Q: The target is 6,7-dimethyl-8-ribityllumazine synthase from Pseudomonadota: MHKGPTIAVIIGSFHRAYGEIMLAQARDTAISVGLQLDEPVWVPGSMEKPLALKKALKRADIVGAVTLGIIERGETGHGLVMAQAVIKSIIDLQLETMKPIGVGILGPEITAEQIQPRLEPYARDAVLAVSSMLRETENIPI

The starting design is an 87-residue minibinder: SEAAENAIAAEYFKNKLKSLLERFKRGDFSRFPGGGGDLEDLSPEEKKKLFLERMEELAEALSKYASEEEIEEARKAVEFARRLFAQ

Modelled complex:
């Protein structure tokens, strides 16, 4: 299998060690589906992801992106409000750039006990979503 | 906690490295542990190189979170795989 097309990786650095686990799984999944992961871009949290994604997706050599991280359950539900705003922005970015973005963001409202078993499947599924979109939309005329 | 999360990461990378080493030892490069397709387009030598490169990357990631003893064991595992690759 040739080195394949390159996708960006935007990771929240809150819970840095868990982000490294998610990155490792994303790398393995990308290899298995023939995608190249660019150097990861670490941002403080989910609120910073849309700007980093937009900058990365402006590059002509980037065909898509994954964004990874965790929005924990907070005392007041601010995580839910943040998640809604971030997801809306990511959807808008896909439409604006015509490039798929895979989302592996645990939460909102996730508890500490729920995080560890979800790190790998969320990262894997984010990469698989990009792979699927690149394949499935290739035949859709503009 | 940060310390607990670091310990979980160290254990995760150690276990993945150990798994790849065992596959390297038995010559099992047929499936990459990524959950997608397999590596049918790669030659046997390209597959071995890919596994070795992943072992090197995992050892580097482990070094951020592991004890000095665990880092040394990882270094030895990578050296062993390199020697098998050079054969």
């Amino acid at each position: 299998m040739h080195k394949g097309p390159t996708i960006a990786v935007i990771i929240g650095s809150f819970h840095r060690a868990y982000g490294e686990i998610m990155l490792a799984q994303a790398r393995d999944t990308a290899i298995s589906v023939g995608l190249q992961l660019d150097e990861p871009v670490w941002v403080p949290g989910s609120m910073e992801k849309p700007l980093a994604l937009k900058k990365a997706l402006k590059r002509a050599d980037i065909v898509g992106a994954v964004t990874l991280g965790i929005i924990e359950r907070g005392e007041t539900g601010h995580g839910l409000v943040m998640a809604q705003a971030v997801i809306k922005s990511i959807i808008d970015l896909q439409l604006e750039t015509m490039k798929p973005i895979g989302v592996g963001i645990l939460g909102p409202e996730i508890t500490a006990e729920q995080i560890q078993p979800r790190l790998e499947p969320y990262a894997r599924d984010a990469v698989l979503a990009v792979s699927s979109m690149l394949r499935e939309t290739e035949n859709i005329p503009i | 906690s940060e310390a607990a999360e670091n310990a979980i990461a160290a254990e995760y990378f150690k276990n993945k490295l150990k798994s790849l080493l065992e596959r390297f030892k038995r010559g099992d490069f047929s499936r990459f542990p990524g959950g997608g397709g397999d590596l049918e387009d790669l030659s046997p030598e390209e597959k071995k190189k890919l596994f070795l490169e992943r072992m090197e990357e995992l050892a580097e990631a482990l070094s951020k979170y592991a004890s000095e003893e665990e880092i040394e064991e990882a270094r030895k595992a990578v050296e062993f795989a390199r020697r098998l690759f050079a054969q």

Where do they meet?

A: On a mostly helical face of the target. The binder's first helix lies against target H15, A17, Y18, I21 and E120, its glycine-rich loop runs past target D28 to S32, and its second helix reaches target E20, D28 and I31. All structures and outcomes here are computed, not measured, with each effect drawn from comparing predicted interfaces. Each step edits the best design so far, called the reference.

Q: What do E5F, A9W and Y12H do in the first helix? E5 hydrogen-bonds to target H15, A9 touches A17 and I21, and Y12 lies against I21 and bonds to E120.

A: Predicted binding is greatly reduced, and the binder has no reliable placement. Tryptophan may overfill alanine's space, but the edits cannot be judged separately.

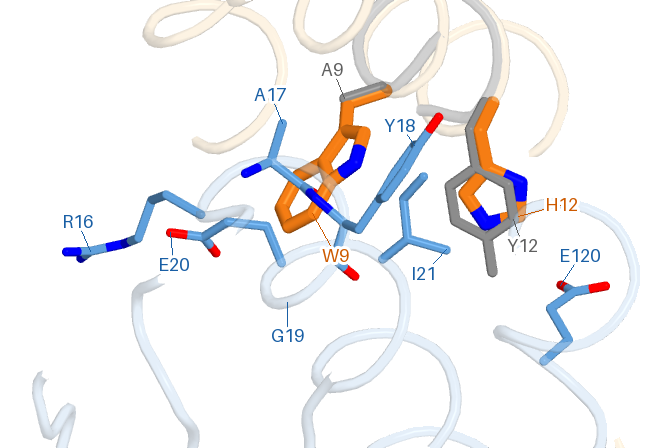
A9W and Y12H are overlaid on the reference pose near target A17, I21 and E120, with old side chains gray, new ones orange and target residues blue. In every panel, a dashed line is a polar contact in that particular model; the text goes by what most predictions agree on, which may be fewer bonds.

Q: What about F32L in the loop, where phenylalanine rests on target D28 and I31?

A: It ranks higher and becomes the reference. Leucine keeps those contacts while the loop's backbone hydrogen bonds rearrange: G34 switches from target T29 to Q25, and G35 replaces G36 and G37 in bonding to target S32. Removing the bulky ring may let the loop settle more comfortably.

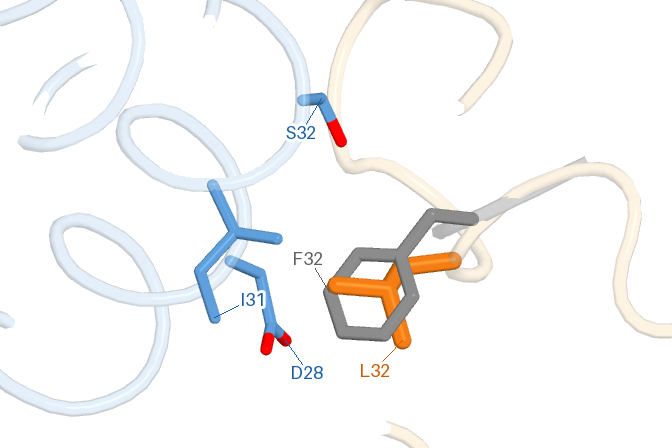
F32L is shown beside target D28, I31 and S32.

Q: And G34Y with L39V in that loop? G34 bonds to target Q25 through its backbone, and L39 leans on I31.

A: The modelled interaction gets weaker. Tyrosine keeps the Q25 bond and reaches target A24 and D28, but valine only grazes I31 and S32, and binder G35 and R54 lose touch with S32 and I31, respectively. Poorer cover of the hydrophobic I31 or a stiffer loop could be responsible.

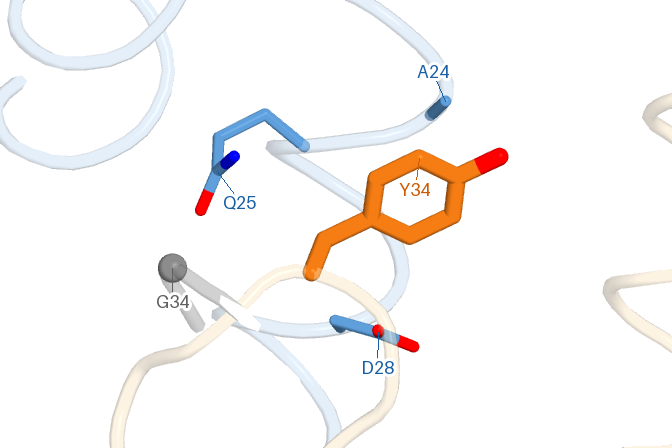
G34Y appears near target A24, Q25 and D28, with the old binder laid onto the new pose.

Q: Suppose L32S puts serine where leucine touches target D28 and I31?

A: Predicted binding is essentially unchanged, and the reference keeps leucine. Serine touches target S32 instead, while binder G34 and G35 lose their hydrogen bonds and L39 leaves target I31. This suggests that the earlier gain owes more to removing phenylalanine than to those particular bonds.

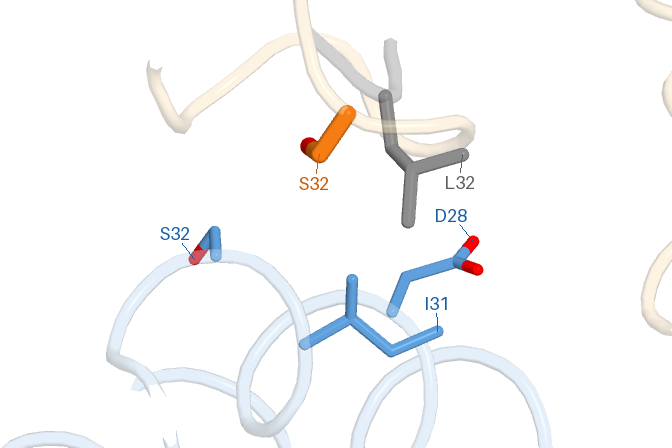
Binder edit L32S is drawn with target D28, I31 and S32.

Q: How do E5D and R54V fare? E5 contacts target H15 and Y18. R54, in the second helix, forms a salt bridge with target D28 and touches I31, close to the like-charged R27.

A: The design ranks far lower, with no dependable bound arrangement. Aspartate shortens the reach toward H15 and valine cannot form a salt bridge, so either could contribute.

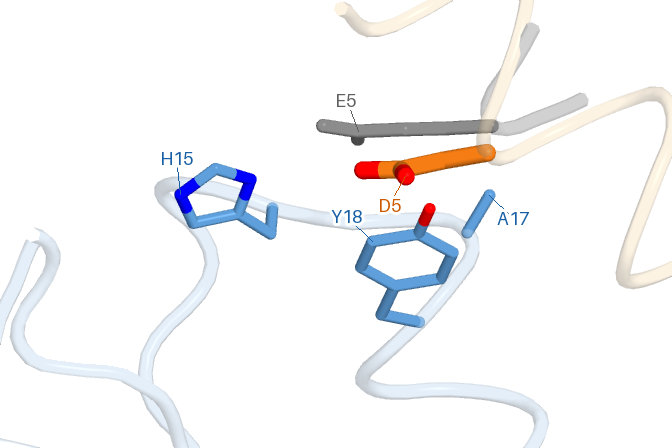
E5D is overlaid on the reference pose beside target H15, A17 and Y18.

Q: What follows from N6D with K64E? N6 in the first helix brushes target A17, and K64 in the second forms a salt bridge with E20.

A: This is expected to be a much weaker binder. D6 still brushes A17, but E64 has no lasting contact, and loop contacts with target Q25, D28 and S32 disappear. Placing an acid near the acidic E20 is the likelier cause, although it is not isolated.

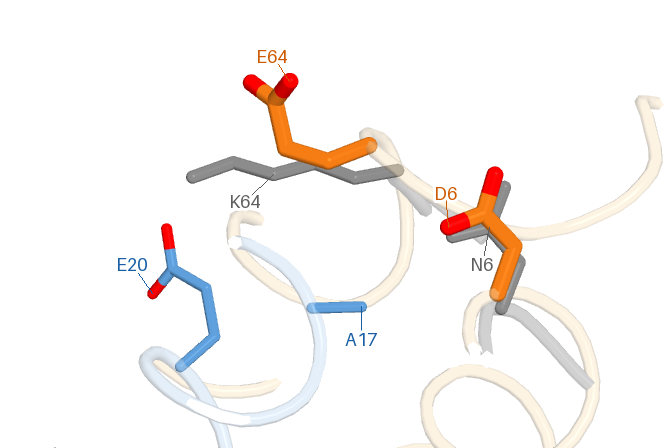
K64E and N6D are shown with target A17 and E20.

Q: Take E5D, L32Q and E46K together. E5 bonds to target H15, L32 touches D28 and I31, and E46 in the second helix bonds to the backbone of target M1.

A: The modelled interaction gets much weaker, and the placement is too uncertain to read contacts from. Both steps containing E5D end this way, which casts suspicion on the shorter acid without proving it responsible.

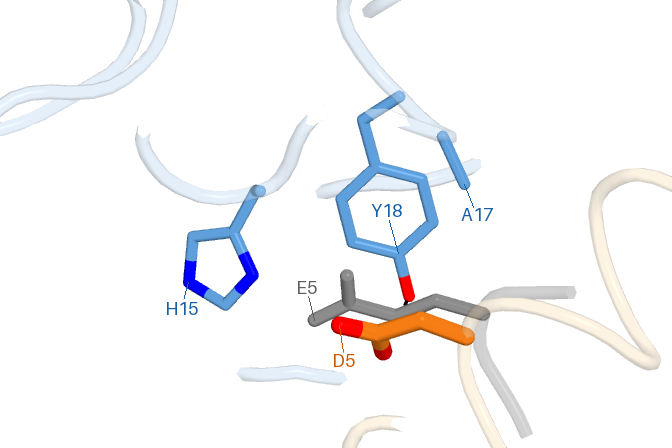
E5D is drawn near target H15, A17 and Y18.

Q: What about A66G in a loop and F80E in the third helix? Neither old residue has a steady partner on the target.

A: Predicted binding is about unchanged, so neither is carried forward. The new residues also stay out of the interface, which probably explains the tolerance.

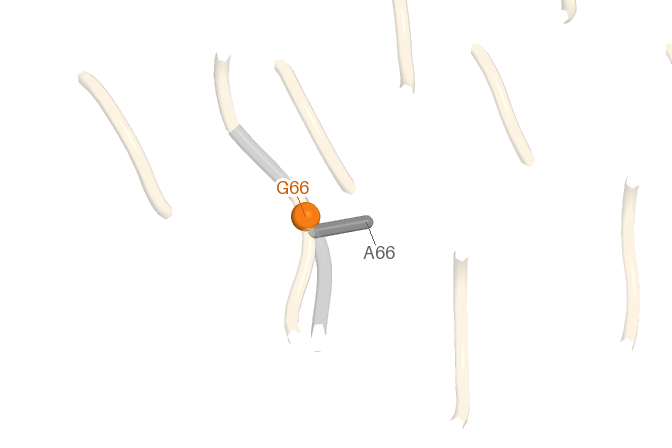
A66G is shown with no target residue close enough to draw.

Q: What does R54D do alone, replacing the arginine that pairs with target D28 and touches I31 near R27?

A: Predicted binding is sharply reduced. D54 puts negative charge next to D28, and the binder's loop loses contacts with target Q25, D28 and S32. An acid might look attractive beside R27, but D28 appears to be the neighbour that matters more.

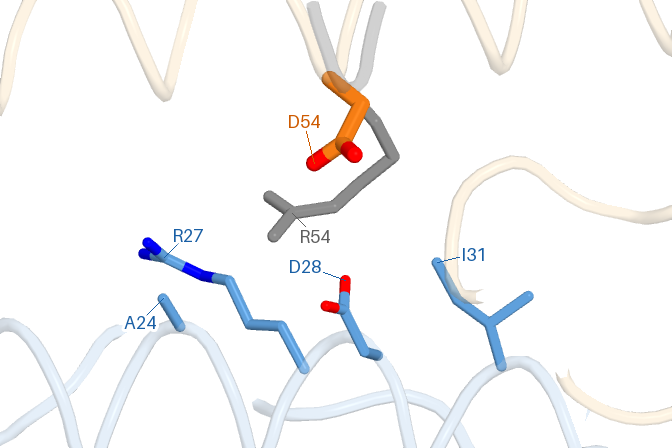
R54D appears among target A24, R27, D28 and I31.

Q: And L32F, P33A and L39F in the loop? Both leucines touch target I31, L32 also touches D28, and P33 skims D28.

A: The design ranks lower. Both rings reach I31, F32 retains D28, and alanine skims D28 and T29. However, binder L50 leaves I31, and G34 and G35 lose their hydrogen bonds. Crowding by the rings would fit the earlier F32L result, though losing proline could also matter.

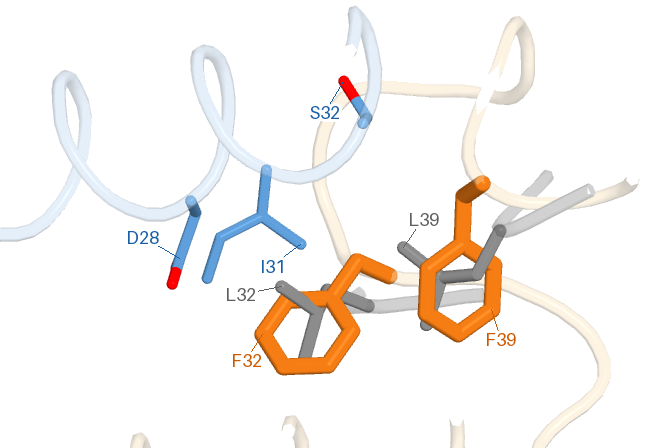
L32F and L39F are shown beside target D28, I31 and S32.

Q: How about Y12R with F29L? Y12 lies on target I21 and hydrogen-bonds to E120, while loop residue F29 has no regular target contact.

A: Predicted binding is improved, and both edits enter the reference. R12 keeps I21, forms a salt bridge with E120 and bonds to the backbone of target Q116; L29 stays off the interface. Binder G35 switches from target S32 to T29, and binder K16 loses its salt bridge with D28. Arginine's new pairing plausibly helps, but F29L could act indirectly through the loop.

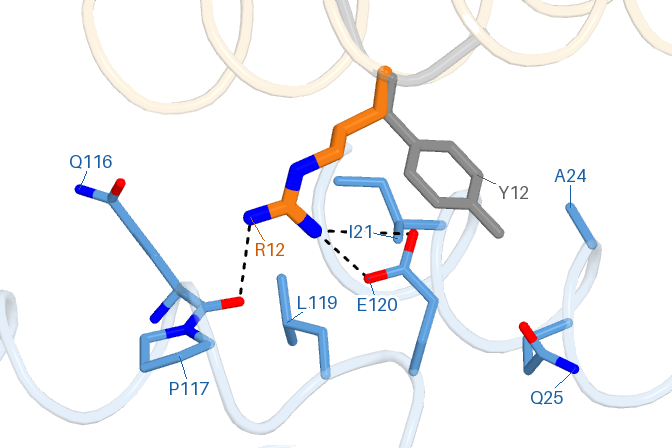
Y12R is drawn with target residues including I21, Q116 and E120.

Q: What if R12Y restores tyrosine, alongside D38S and A61V? R12 contacts target I21, Q116 and E120, loop residue D38 grazes target S32, and A61 in the second helix has no steady partner.

A: The modelled interaction gets stronger, making this the reference. Y12 resumes its earlier contacts, S38 still grazes S32, and V61 now rests against target E20. Binder K16 regains D28, F13 touches A24 and R54 lies against R27, while A9 leaves I21. Valine may fill a gap beside E20, but the gain belongs to the combination and does not establish tyrosine as better than arginine.

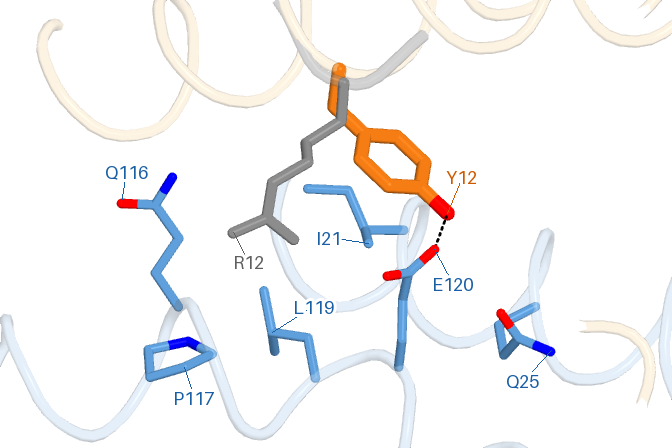
R12Y is shown with target residues including I21, Q116 and E120.

Q: What does G36A do? This loop glycine lightly touches target V33, R124 and L128.

A: It is expected to be a weaker binder. Alanine settles against L128, but the backbone bonds from binder G34 to target R124 and G35 to T29 disappear, as does R54's contact with I31. The loop may need a backbone shape that glycine adopts more easily.

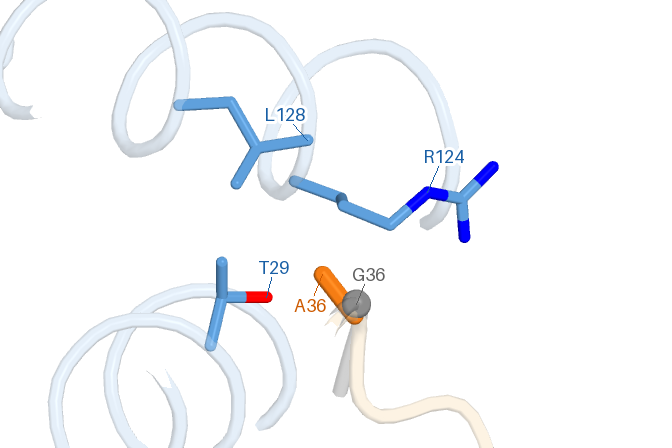
G36A appears near target T29, R124 and L128.

Q: And G36A at that same lightly touching glycine, combined with E53K at a second-helix position lacking steady target contact?

A: This also ranks below the reference. A36 now only brushes target S32, K53 finds no partner, and the same contacts with R124, T29 and I31 are lost. The added lysine does not appear to make up for losing glycine.

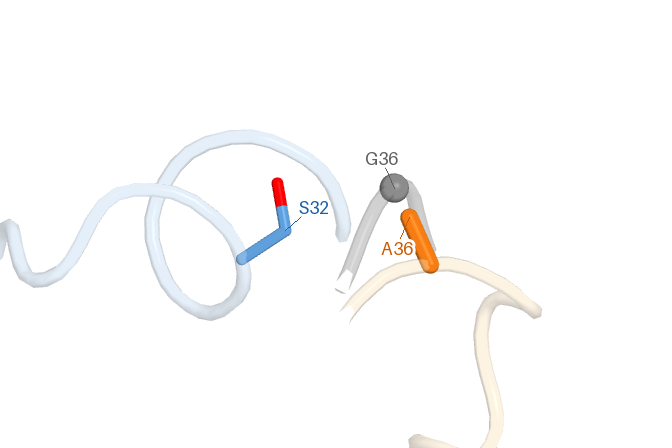
G36A is shown near target S32, with the old binder laid onto the new pose.

Q: What about E40S, at a loop glutamate with no lasting target contact?

A: Predicted binding is greatly reduced. Serine has no partner either, yet binder L32 trades target D28 for S32, and G34 loses its bonds to Q25 and R124. Direct contacts at position 40 do not explain this; glutamate may help shape the loop.

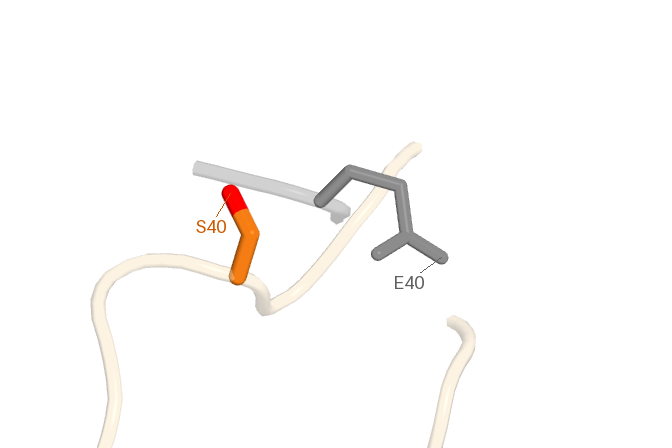
E40S is shown with no target residue within drawing range.

Q: How does S19E fare, at a first-helix serine that also lacks a steady target partner?

A: It ranks about the same, and the reference keeps serine. Glutamate stays off the interface, and binder A9 regains target I21 without evident benefit.

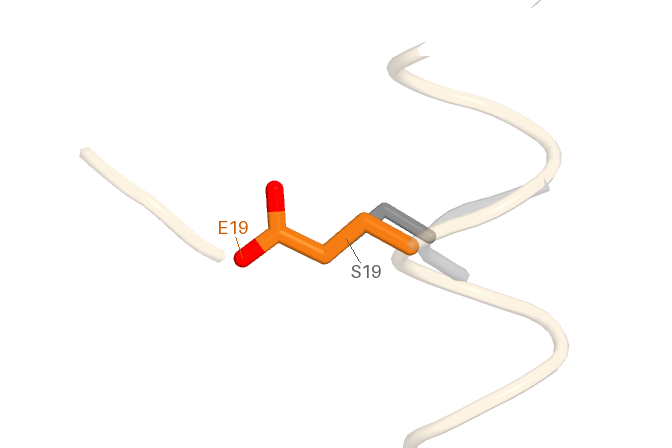
S19E is drawn without any nearby target residue.

Q: And R54P, where the second helix's arginine lies against target R27 and I31 and pairs with D28?

A: The modelled interaction gets far weaker. Proline has no steady contact, and the binder shifts: L32 leaves target D28 and I31, and G34 loses Q25. New contacts from binder A9 to I21, P33 to I31 and Y65 to E20 do not compensate. Loss of the D28 salt bridge is a plausible cause shared with valine and aspartate, and proline may also distort the helix.

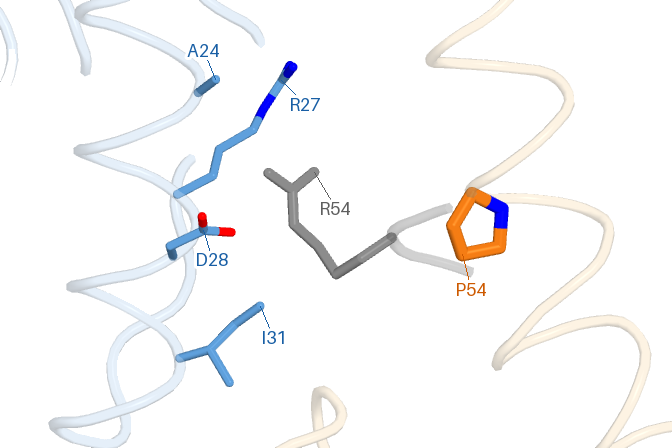
R54P is shown among target A24, R27, D28 and I31.

Q: Which design ranks highest overall?

A: The reference carrying F29L, F32L, D38S and A61V, with Y12 restored. It is expected to be a much stronger binder than the start, and its interface is predicted confidently: SEAAENAIAAEYFKNKLKSLLERFKRGDLSRLPGGGGSLEDLSPEEKKKLFLERMEELAEVLSKYASEEEIEEARKAVEFARRLFAQ

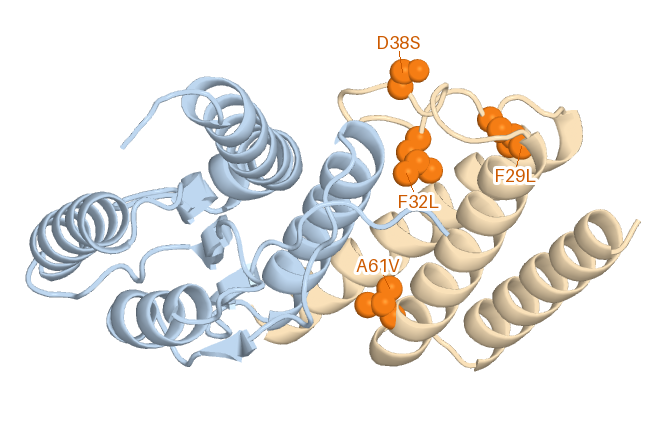
The final complex shows the target in pale blue and the binder in pale orange, with side chains that differ from the start as orange spheres.

Q: What does this target want from a binder?

A: The predictions favor positive side chains facing its acids: binder R54 at target D28 most clearly, and probably K64 at E20. K16 also pairs with D28, though an improved design lacks that bridge. In the binder's first helix, they favor a long side chain at position 12, tyrosine or arginine, that covers target I21 and bonds to E120, and tentatively glutamate at position 5 for target H15. Binder I8, F13, L50, V61 and Y65 supply nonpolar packing, though their individual contributions are untested.

In the binder's loop, the predictions favor leucine or serine over phenylalanine at 32, glycine at 36 and perhaps 34, and glutamate at 40 despite its lack of direct contact. They disfavor acids facing target D28 or E20, proline at binder position 54, and bulky rings crowded around target I31.